Designing an antibody Fv against Halanaerobium NADH dehydrogenase subunit E

A phenylalanine on a loop, surrounded by several antibody side chains, is the most distinctive residue of this site on NADH dehydrogenase subunit E from Halanaerobium. All structures and outcomes here are computed predictions, and none has been measured at the bench.

Target sequence: MDEIIICVGSSCHLKGAEKVIEIFKEEKAKNNLDNIKISGSFCQGNCTEGVNIEINGQKIEAVNEENAGKIFKKHLLSDQNE

Starting Fv: VH: QVQLQESGPGLVKPSETLSLTCTVSGFVDDLDLNHWVRQAPGKGLEWLGVIAPNGNTAYNTPFTSRLTISVDTSKNQFSLKLSSVTAADTAVYYCARETVSGNGHWGQGTLVTVSS VL: EIVLTQSPDFQSVTPKEKVTITCRASQSVGSALHWYQQKPDQSPKLLIKHASTLLSGIPSRFSGSGSGTDFTLTINSLEAEDAATYYCQQAYRFPYTFGQGTKLEIK

Backbone model:
Amino acid sequence: MDEIIICVGSSCHLKGAEKVIEIFKEEKAKNNLDNIKISGSFCQGNCTEGVNIEINGQKIEAVNEENAGKIFKKHLLSDQNE
Amino acid sequence: QVQLQESGPGLVKPSETLSLTCTVSGFVDDLDLNHWVRQAPGKGLEWLGVIAPNGNTAYNTPFTSRLTISVDTSKNQFSLKLSSVTAADTAVYYCARETVSGNGHWGQGTLVTVSS
Amino acid sequence: EIVLTQSPDFQSVTPKEKVTITCRASQSVGSALHWYQQKPDQSPKLLIKHASTLLSGIPSRFSGSGSGTDFTLTINSLEAEDAATYYCQQAYRFPYTFGQGTKLEIK
Repeated sequence: MDEIIICVGSSCHLKGAEKVIEIFKEEKAKNNLDNIKISGSFCQGNCTEGVNIEINGQKIEAVNEENAGKIFKKHLLSDQNE
Repeated sequence: QVQLQESGPGLVKPSETLSLTCTVSGFVDDLDLNHWVRQAPGKGLEWLGVIAPNGNTAYNTPFTSRLTISVDTSKNQFSLKLSSVTAADTAVYYCARETVSGNGHWGQGTLVTVSS
Repeated sequence: EIVLTQSPDFQSVTPKEKVTITCRASQSVGSALHWYQQKPDQSPKLLIKHASTLLSGIPSRFSGSGSGTDFTLTINSLEAEDAATYYCQQAYRFPYTFGQGTKLEIK
């Protein structure tokens, strides 16, 4: 079970967490990846330039609307060949 | 829609542990944060703490030694235990759920009286 | 801890008049400030999130403004049902904190 943990709360919302979540949910659905769990936690004010997340325990900072799709692909779609 | 309901004993003796459960019903998302807030009679609102879906907690400073918040995902419940209570802990206790977009959903509250 | 100070503590108001309630934070909370309405024997009701975003189902006579440390809740034409205690709450950093409340009564 792959897991994405996303910083949530009003501070992270103001840095774009909701849009990042939408992108991850869309990518999960488009790729039929039912084995990915998306859950929330909090960063206690450590989100400075975007949203902090964890994918399978790996911390990734500064996630935003512009890079969320690429980050999803890099970490959760291991084969980029068609 | 999401609904929250507090349950637990309304009377607790001094020095004992106050124990409350919040049951969440309706559509439940693993993205929301679960909070406990209390209000002493005739007083303002006091934030007690929060638990995330992954089990991470944060507590208000005065309560760090006495407060435990836990979650039981199989029952869609989260709980509060406050040890060593005194009359100062008499309050209406609210559970609340904070969504990703900043919306807040509150239970109706339950009065807990600390008295011998 | 971020302290929120509301003004006034109490106000008696004639219907249809404009009401302004202020909330000052001891340090910047950006726009992570919410306004709640609480009527007697009821749980708090979120009116405005993130300083200025009105929640669905809340009458348009309610508005919020401000950022940083100074915030205002405005009721542009008071209705009788608006008699309540109003709280600001910051959600910038744990511990979340509330203002001391502003009680509005109808003259």

Numbering runs sequentially along each chain and follows no antibody scheme. Binder residues are labelled heavy or light, and all others belong to the target.

At the start, heavy CDR-H2 and light Phe94 surround Phe42, while CDR-H1 lies along the strand leading to it. CDR-H3 and the light chain meet the helical surface carrying Ser10, His13, Leu14 and Glu18. Each candidate is made from the best design so far, called the parent, and compared with it.

1. With histidine in place of heavy Ser101 and leucine in place of light Ser31, the candidate ranks level with the parent. In CDR-H3, the histidine packs against Glu18 and hydrogen bonds to it, where serine only grazed it, but heavy Val100 loses its own Glu18 contact. The CDR-L1 leucine rests on Leu14 as serine did. Neither mutation is kept.

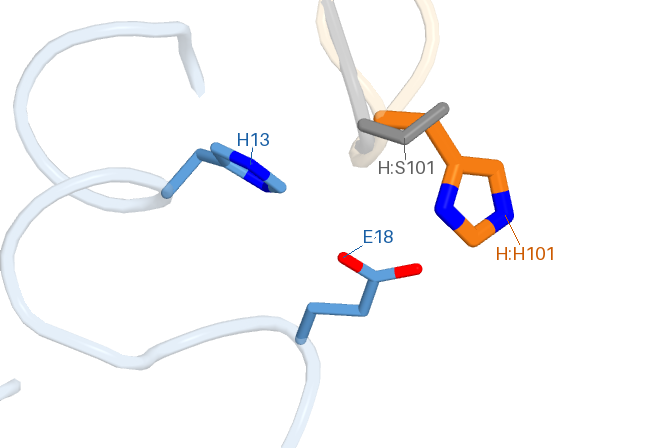
Histidine in place of heavy Ser101 near His13 and Glu18, with the old side chain gray, the new one orange and target residues blue. These views use one predicted model apiece and draw its polar contacts as dashes; the text counts only contacts that most of the models share.

2. Asparagine in place of heavy Ser101 leaves the score essentially unchanged. Like serine, it only brushes His13 and Glu18, which suggests a peripheral position. Elsewhere, heavy Leu33 slips off Phe42. The parent stays.

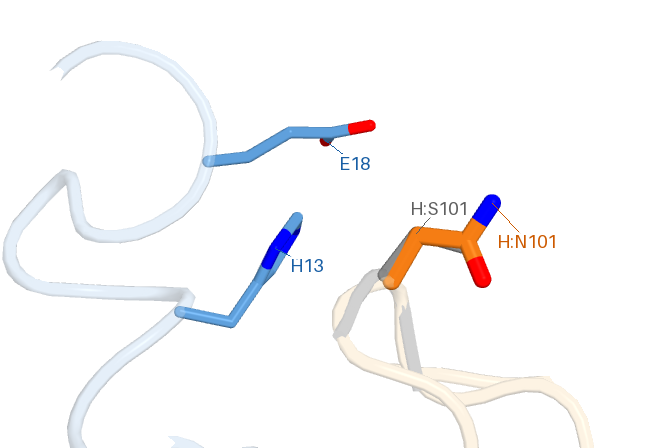
Asparagine in place of heavy Ser101, with His13 and Glu18.

3. Tyrosine in place of light Phe94 ties with the parent and is not kept. Either ring in this CDR-L3 position lies against Phe42, and the added hydroxyl finds no hydrogen bond on the target. The salt bridge from heavy Asp29 to Lys25 disappears at no evident cost.

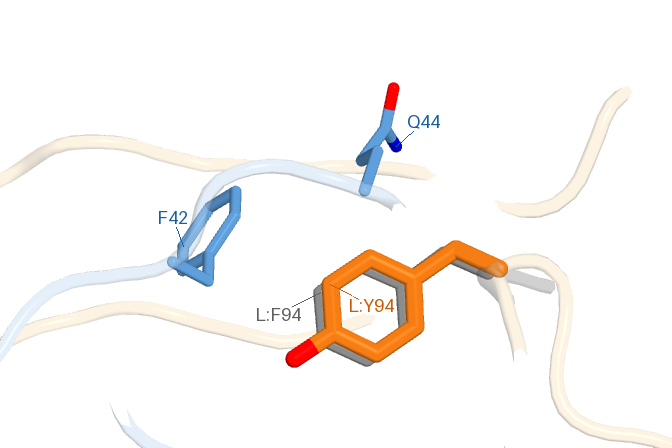
Tyrosine in place of light Phe94, with Phe42 and Gln44.

4. Tyrosine in place of heavy Leu33, together with leucine in place of heavy Pro53, ranks worse. The CDR-H1 tyrosine hydrogen bonds to the backbone of Val8 and Ser41, and CDR-L3 gains contacts. However, the leucine gives up proline's contact with Gly40, and heavy Asp30 loses both its Ser39 packing and its backbone hydrogen bond with Gly40. Loosening that strand may outweigh the gains, though neither mutation can be blamed alone.

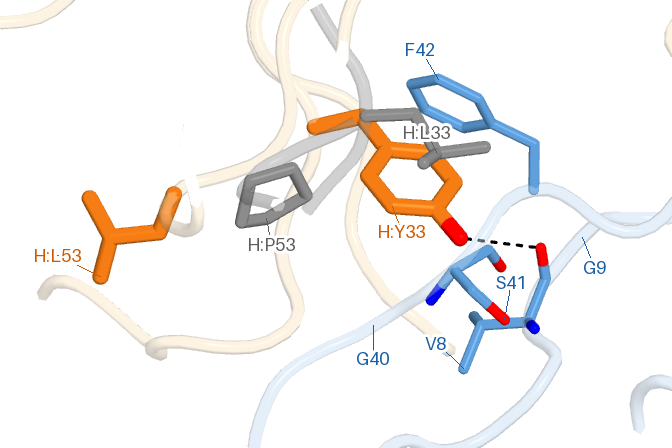
Tyrosine in place of heavy Leu33 and leucine in place of heavy Pro53, with Val8, Gly40, Ser41 and Phe42.

5. Isoleucine in place of heavy Leu33 is neither superior nor inferior by the score. It keeps the hydrophobic contacts with Val8 and Phe42, which apparently matter more than the lost Ser41 contact and Lys25 salt bridge. Leucine remains.

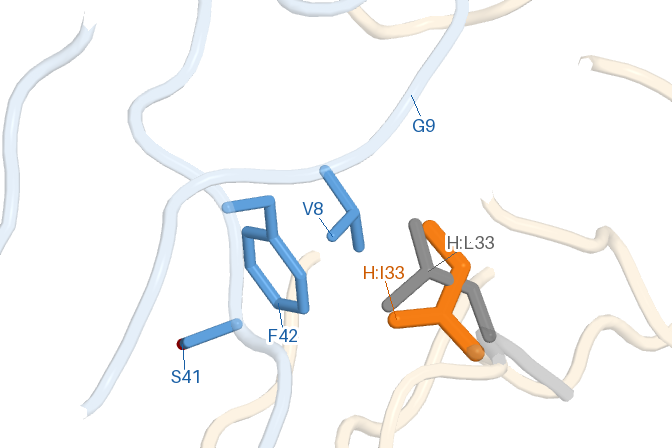
Isoleucine in place of heavy Leu33, with Val8, Gly9, Ser41 and Phe42.

6. The ranking holds steady with alanine in place of heavy Gly102. This CDR-H3 position hardly reaches Ser10 with or without the methyl group. Heavy Glu98 gains a hydrogen bond to Ser10 with no clear benefit, and the parent stays.

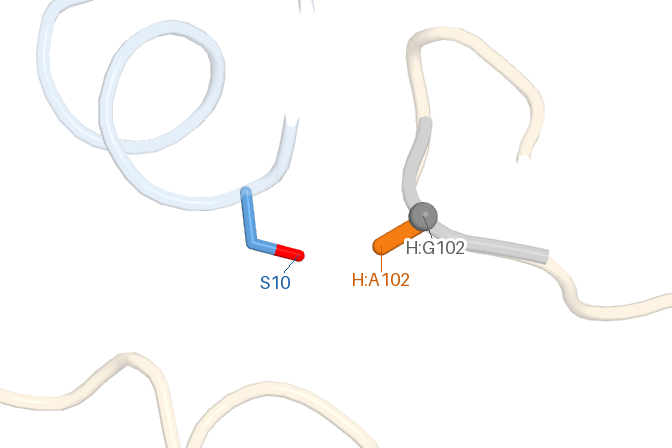
Alanine in place of heavy Gly102, with Ser10.

7. Arginine in place of heavy Leu31 plus asparagine in place of light Ser31 is far inferior by the score. The old residues packed against Ile21, Ile38 and Ser39, and against Leu14, respectively. The new complex cannot be placed reliably, so its contacts are unknown. Forcing a charge between two isoleucines is a plausible cause, but the mutations are not tested separately.

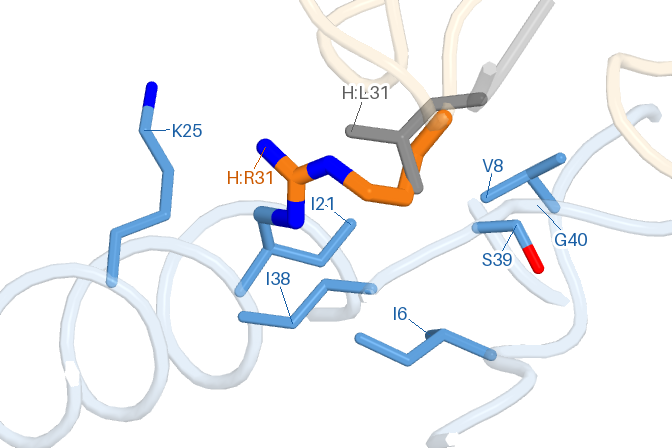
Arginine in place of heavy Leu31, with Ile21, Lys25, Ile38 and Ser39.

8. Leucine in place of light His50 ranks about the same, so histidine stays. From CDR-L2, leucine still covers His13 and Leu14 but loses the packing and hydrogen bond at Ser10, which therefore look dispensable here. The Lys25 salt bridge and the contact of heavy Leu33 with Phe42 also go.

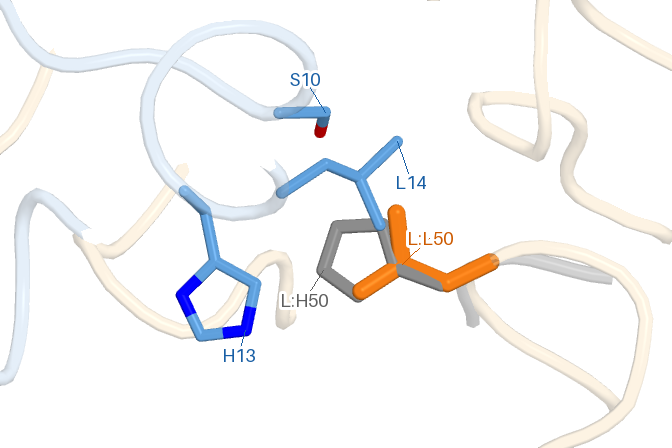
Leucine in place of light His50, with Ser10, His13 and Leu14.

9. Arginine in place of heavy Asn56 ranks better, and this candidate becomes the parent. Both residues pack against Phe42 from CDR-H2, but arginine trades a hydrogen bond to Ser41 for one to the Phe42 backbone. Its long, flexible side chain probably suits lying beside the ring while reaching a polar partner. The gain comes despite losing the Lys25 salt bridge.

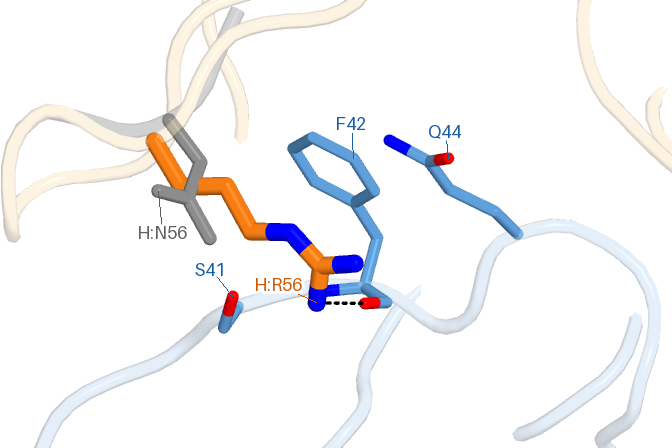
Arginine in place of heavy Asn56, with Ser41, Phe42 and Gln44.

10. Combining glycine in place of heavy Ala52 with histidine in place of light Ala91 gives a candidate that ranks far worse. Glycine removes the CDR-H2 methyl group that sat against Ser41 and Phe42. The CDR-L3 histidine scarcely meets Ser10, and light His34 and light His50 lose their hydrogen bonds to that serine, although light Tyr96 gains one to its backbone. Either disturbance, or both, could be responsible.

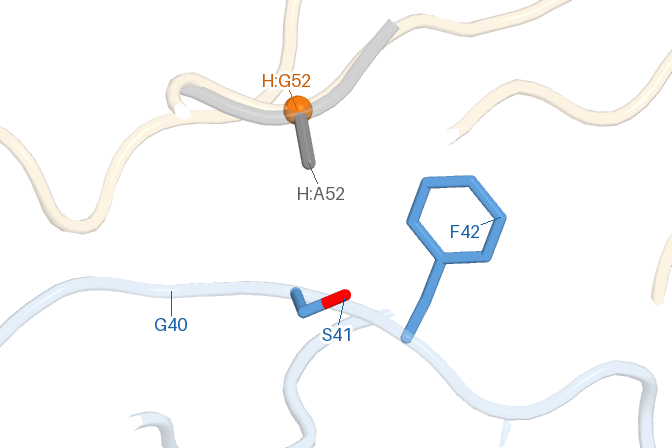
Glycine in place of heavy Ala52, with Gly40, Ser41 and Phe42.

11. Phenylalanine in place of light Ala32 is inferior by the score. Alanine in this CDR-L1 position skimmed Ser10, Ser11 and Leu14. The ring packs against Leu14 and the Lys25 salt bridge returns, but light His50 loses its Ser10 hydrogen bond. Since candidate 8 tolerates that loss, the contacts leave this result unexplained, though the ring may simply be too bulky.

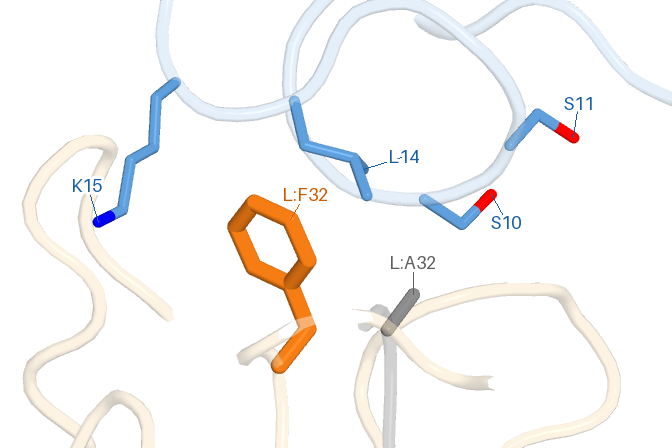
Phenylalanine in place of light Ala32, with Ser10, Ser11, Leu14 and Lys15.

12. With aspartate in place of heavy Ala52 and arginine in place of heavy Ala58, the candidate is superior by the score and becomes the parent. Both CDR-H2 positions keep their packing and add a hydrogen bond, aspartate to Ser41 and arginine to Gln44. Heavy Asn54 now bonds to Ser39, and heavy Arg56 exchanges its backbone hydrogen bond for a salt bridge with Glu54. The richer polar network around Phe42 probably explains the gain, which belongs to the pair.

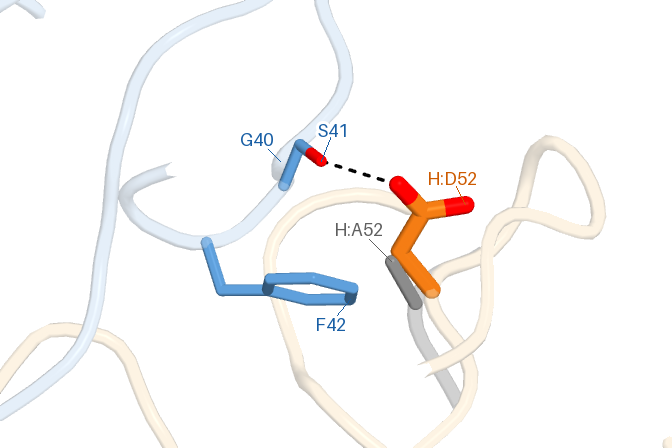
Aspartate in place of heavy Ala52, with Gly40, Ser41 and Phe42.

13. Valine in place of heavy Pro53, along with leucine in place of heavy Asn54, ranks worse. Valine makes only glancing contact with the strand, much as proline did. Leucine replaces the Ser39 hydrogen bond with packing against Ile5 and Ser39, while heavy Asp30, light Ser31 and light His50 each lose some packing. Removing proline may let CDR-H2 change shape.

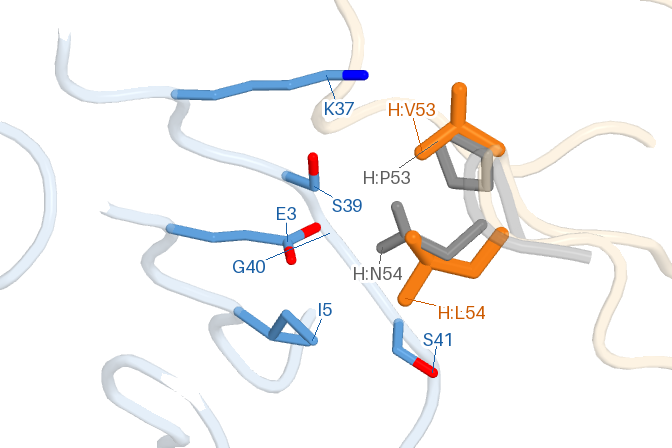
Leucine in place of heavy Asn54 and valine in place of heavy Pro53, with Ile5, Ser39, Gly40 and Ser41.

14. By the score, lysine in place of heavy Val50 is far inferior. Both side chains touch Phe42 from CDR-H2, so the contacts alone do not explain the drop. A likely reason is the cost of burying a charge where a compact hydrophobic group meets the ring.

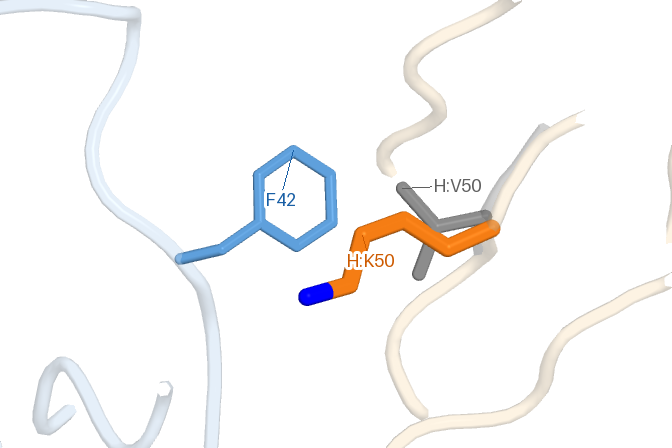
Lysine in place of heavy Val50, with Phe42.

15. Aspartate in place of light Tyr92 makes no real difference to the ranking and is not kept. Both residues merely graze Ser11. Such tolerance of a change in size and charge suggests that this CDR-L3 side chain contributes little.

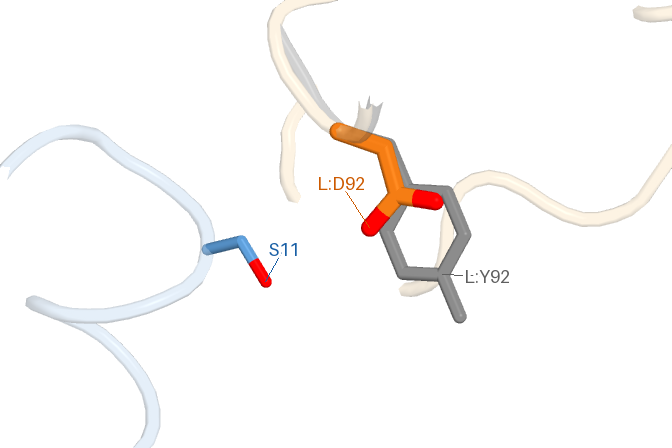
Aspartate in place of light Tyr92, with Ser11.

16. Valine in place of light Ala32 scores on a par with the parent. It packs against Ser10 and Ser11, which alanine only approached. Heavy Glu98 gains contacts with Gly9 and Ser10, light His50 shifts its hydrogen bond to the Ser10 backbone, and light Ser31 leaves Leu14. These changes seem to cancel, and alanine stays.

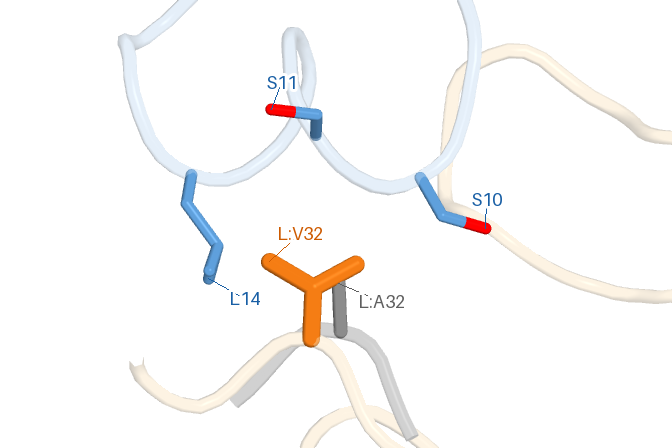
Valine in place of light Ala32, with Ser10, Ser11 and Leu14.

17. Phenylalanine in place of heavy Leu31, paired with leucine in place of heavy Asn54, ranks level with the parent, which is retained. The ring keeps Ile21 and Ser39 and also reaches Val8, Lys25, Ile38 and Gly40. The new leucine trades the Ser39 hydrogen bond for packing against Ile5 and Ser41, and its CDR-H2 neighbours gain contacts. Both mutations may be neutral, or one may offset the other.

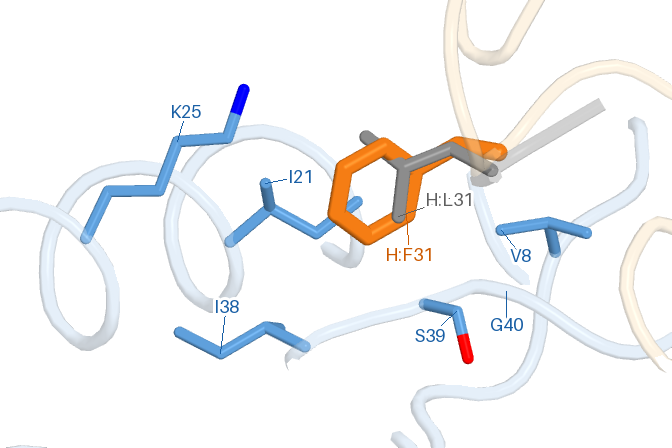
Phenylalanine in place of heavy Leu31, with Val8, Ile21, Lys25 and Ile38 through Gly40.

The best design overall is candidate 12, carrying heavy Asp52, heavy Arg56 and heavy Arg58. It ranks far better than the start, and its interface is predicted with moderate confidence.

Final Fv: VH: QVQLQESGPGLVKPSETLSLTCTVSGFVDDLDLNHWVRQAPGKGLEWLGVIDPNGRTRYNTPFTSRLTISVDTSKNQFSLKLSSVTAADTAVYYCARETVSGNGHWGQGTLVTVSS VL: EIVLTQSPDFQSVTPKEKVTITCRASQSVGSALHWYQQKPDQSPKLLIKHASTLLSGIPSRFSGSGSGTDFTLTINSLEAEDAATYYCQQAYRFPYTFGQGTKLEIK

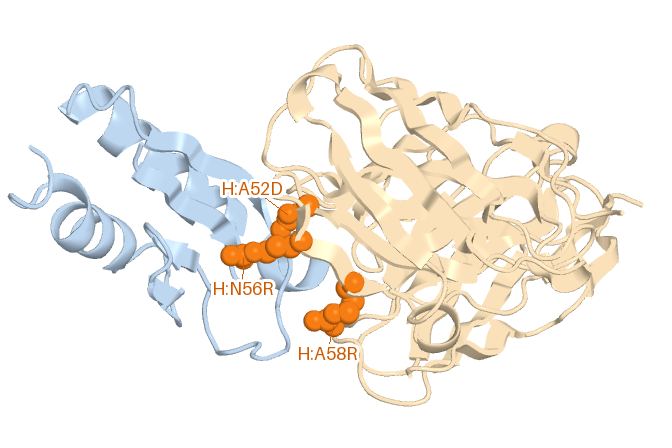
The final complex, with the target pale blue, the binder pale orange and side chains that differ from the start as orange spheres.

For this target, the predictions favor a hydrophobic seat for Phe42 with a polar rim. Heavy Leu33, heavy Val50 and light Phe94 form the seat, with isoleucine tolerated at heavy 33 and tyrosine at light 94. On the rim, they favor arginine at heavy 56 and the pairing of aspartate at heavy 52 with arginine at heavy 58. These keep touching the ring while reaching Glu54, Ser41 and Gln44, respectively.

Away from the ring, the favored design keeps the backbone hydrogen bond between heavy Asp30 and Gly40, and hydrophobic residues at heavy 31 and heavy 100 against Ile21. Light His34 and light His50 hold Ser10, although leucine can stand in for the latter, and light 32 suits alanine or valine.

The predictions argue directly against lysine at heavy 50 and phenylalanine at light 32. Arginine at heavy 31, glycine at heavy 52, histidine at light 91 and replacing heavy Pro53 are suspect, but appear only in paired mutations. The Lys25 salt bridge looks expendable, and extra contacts alone are no guarantee of better predicted binding.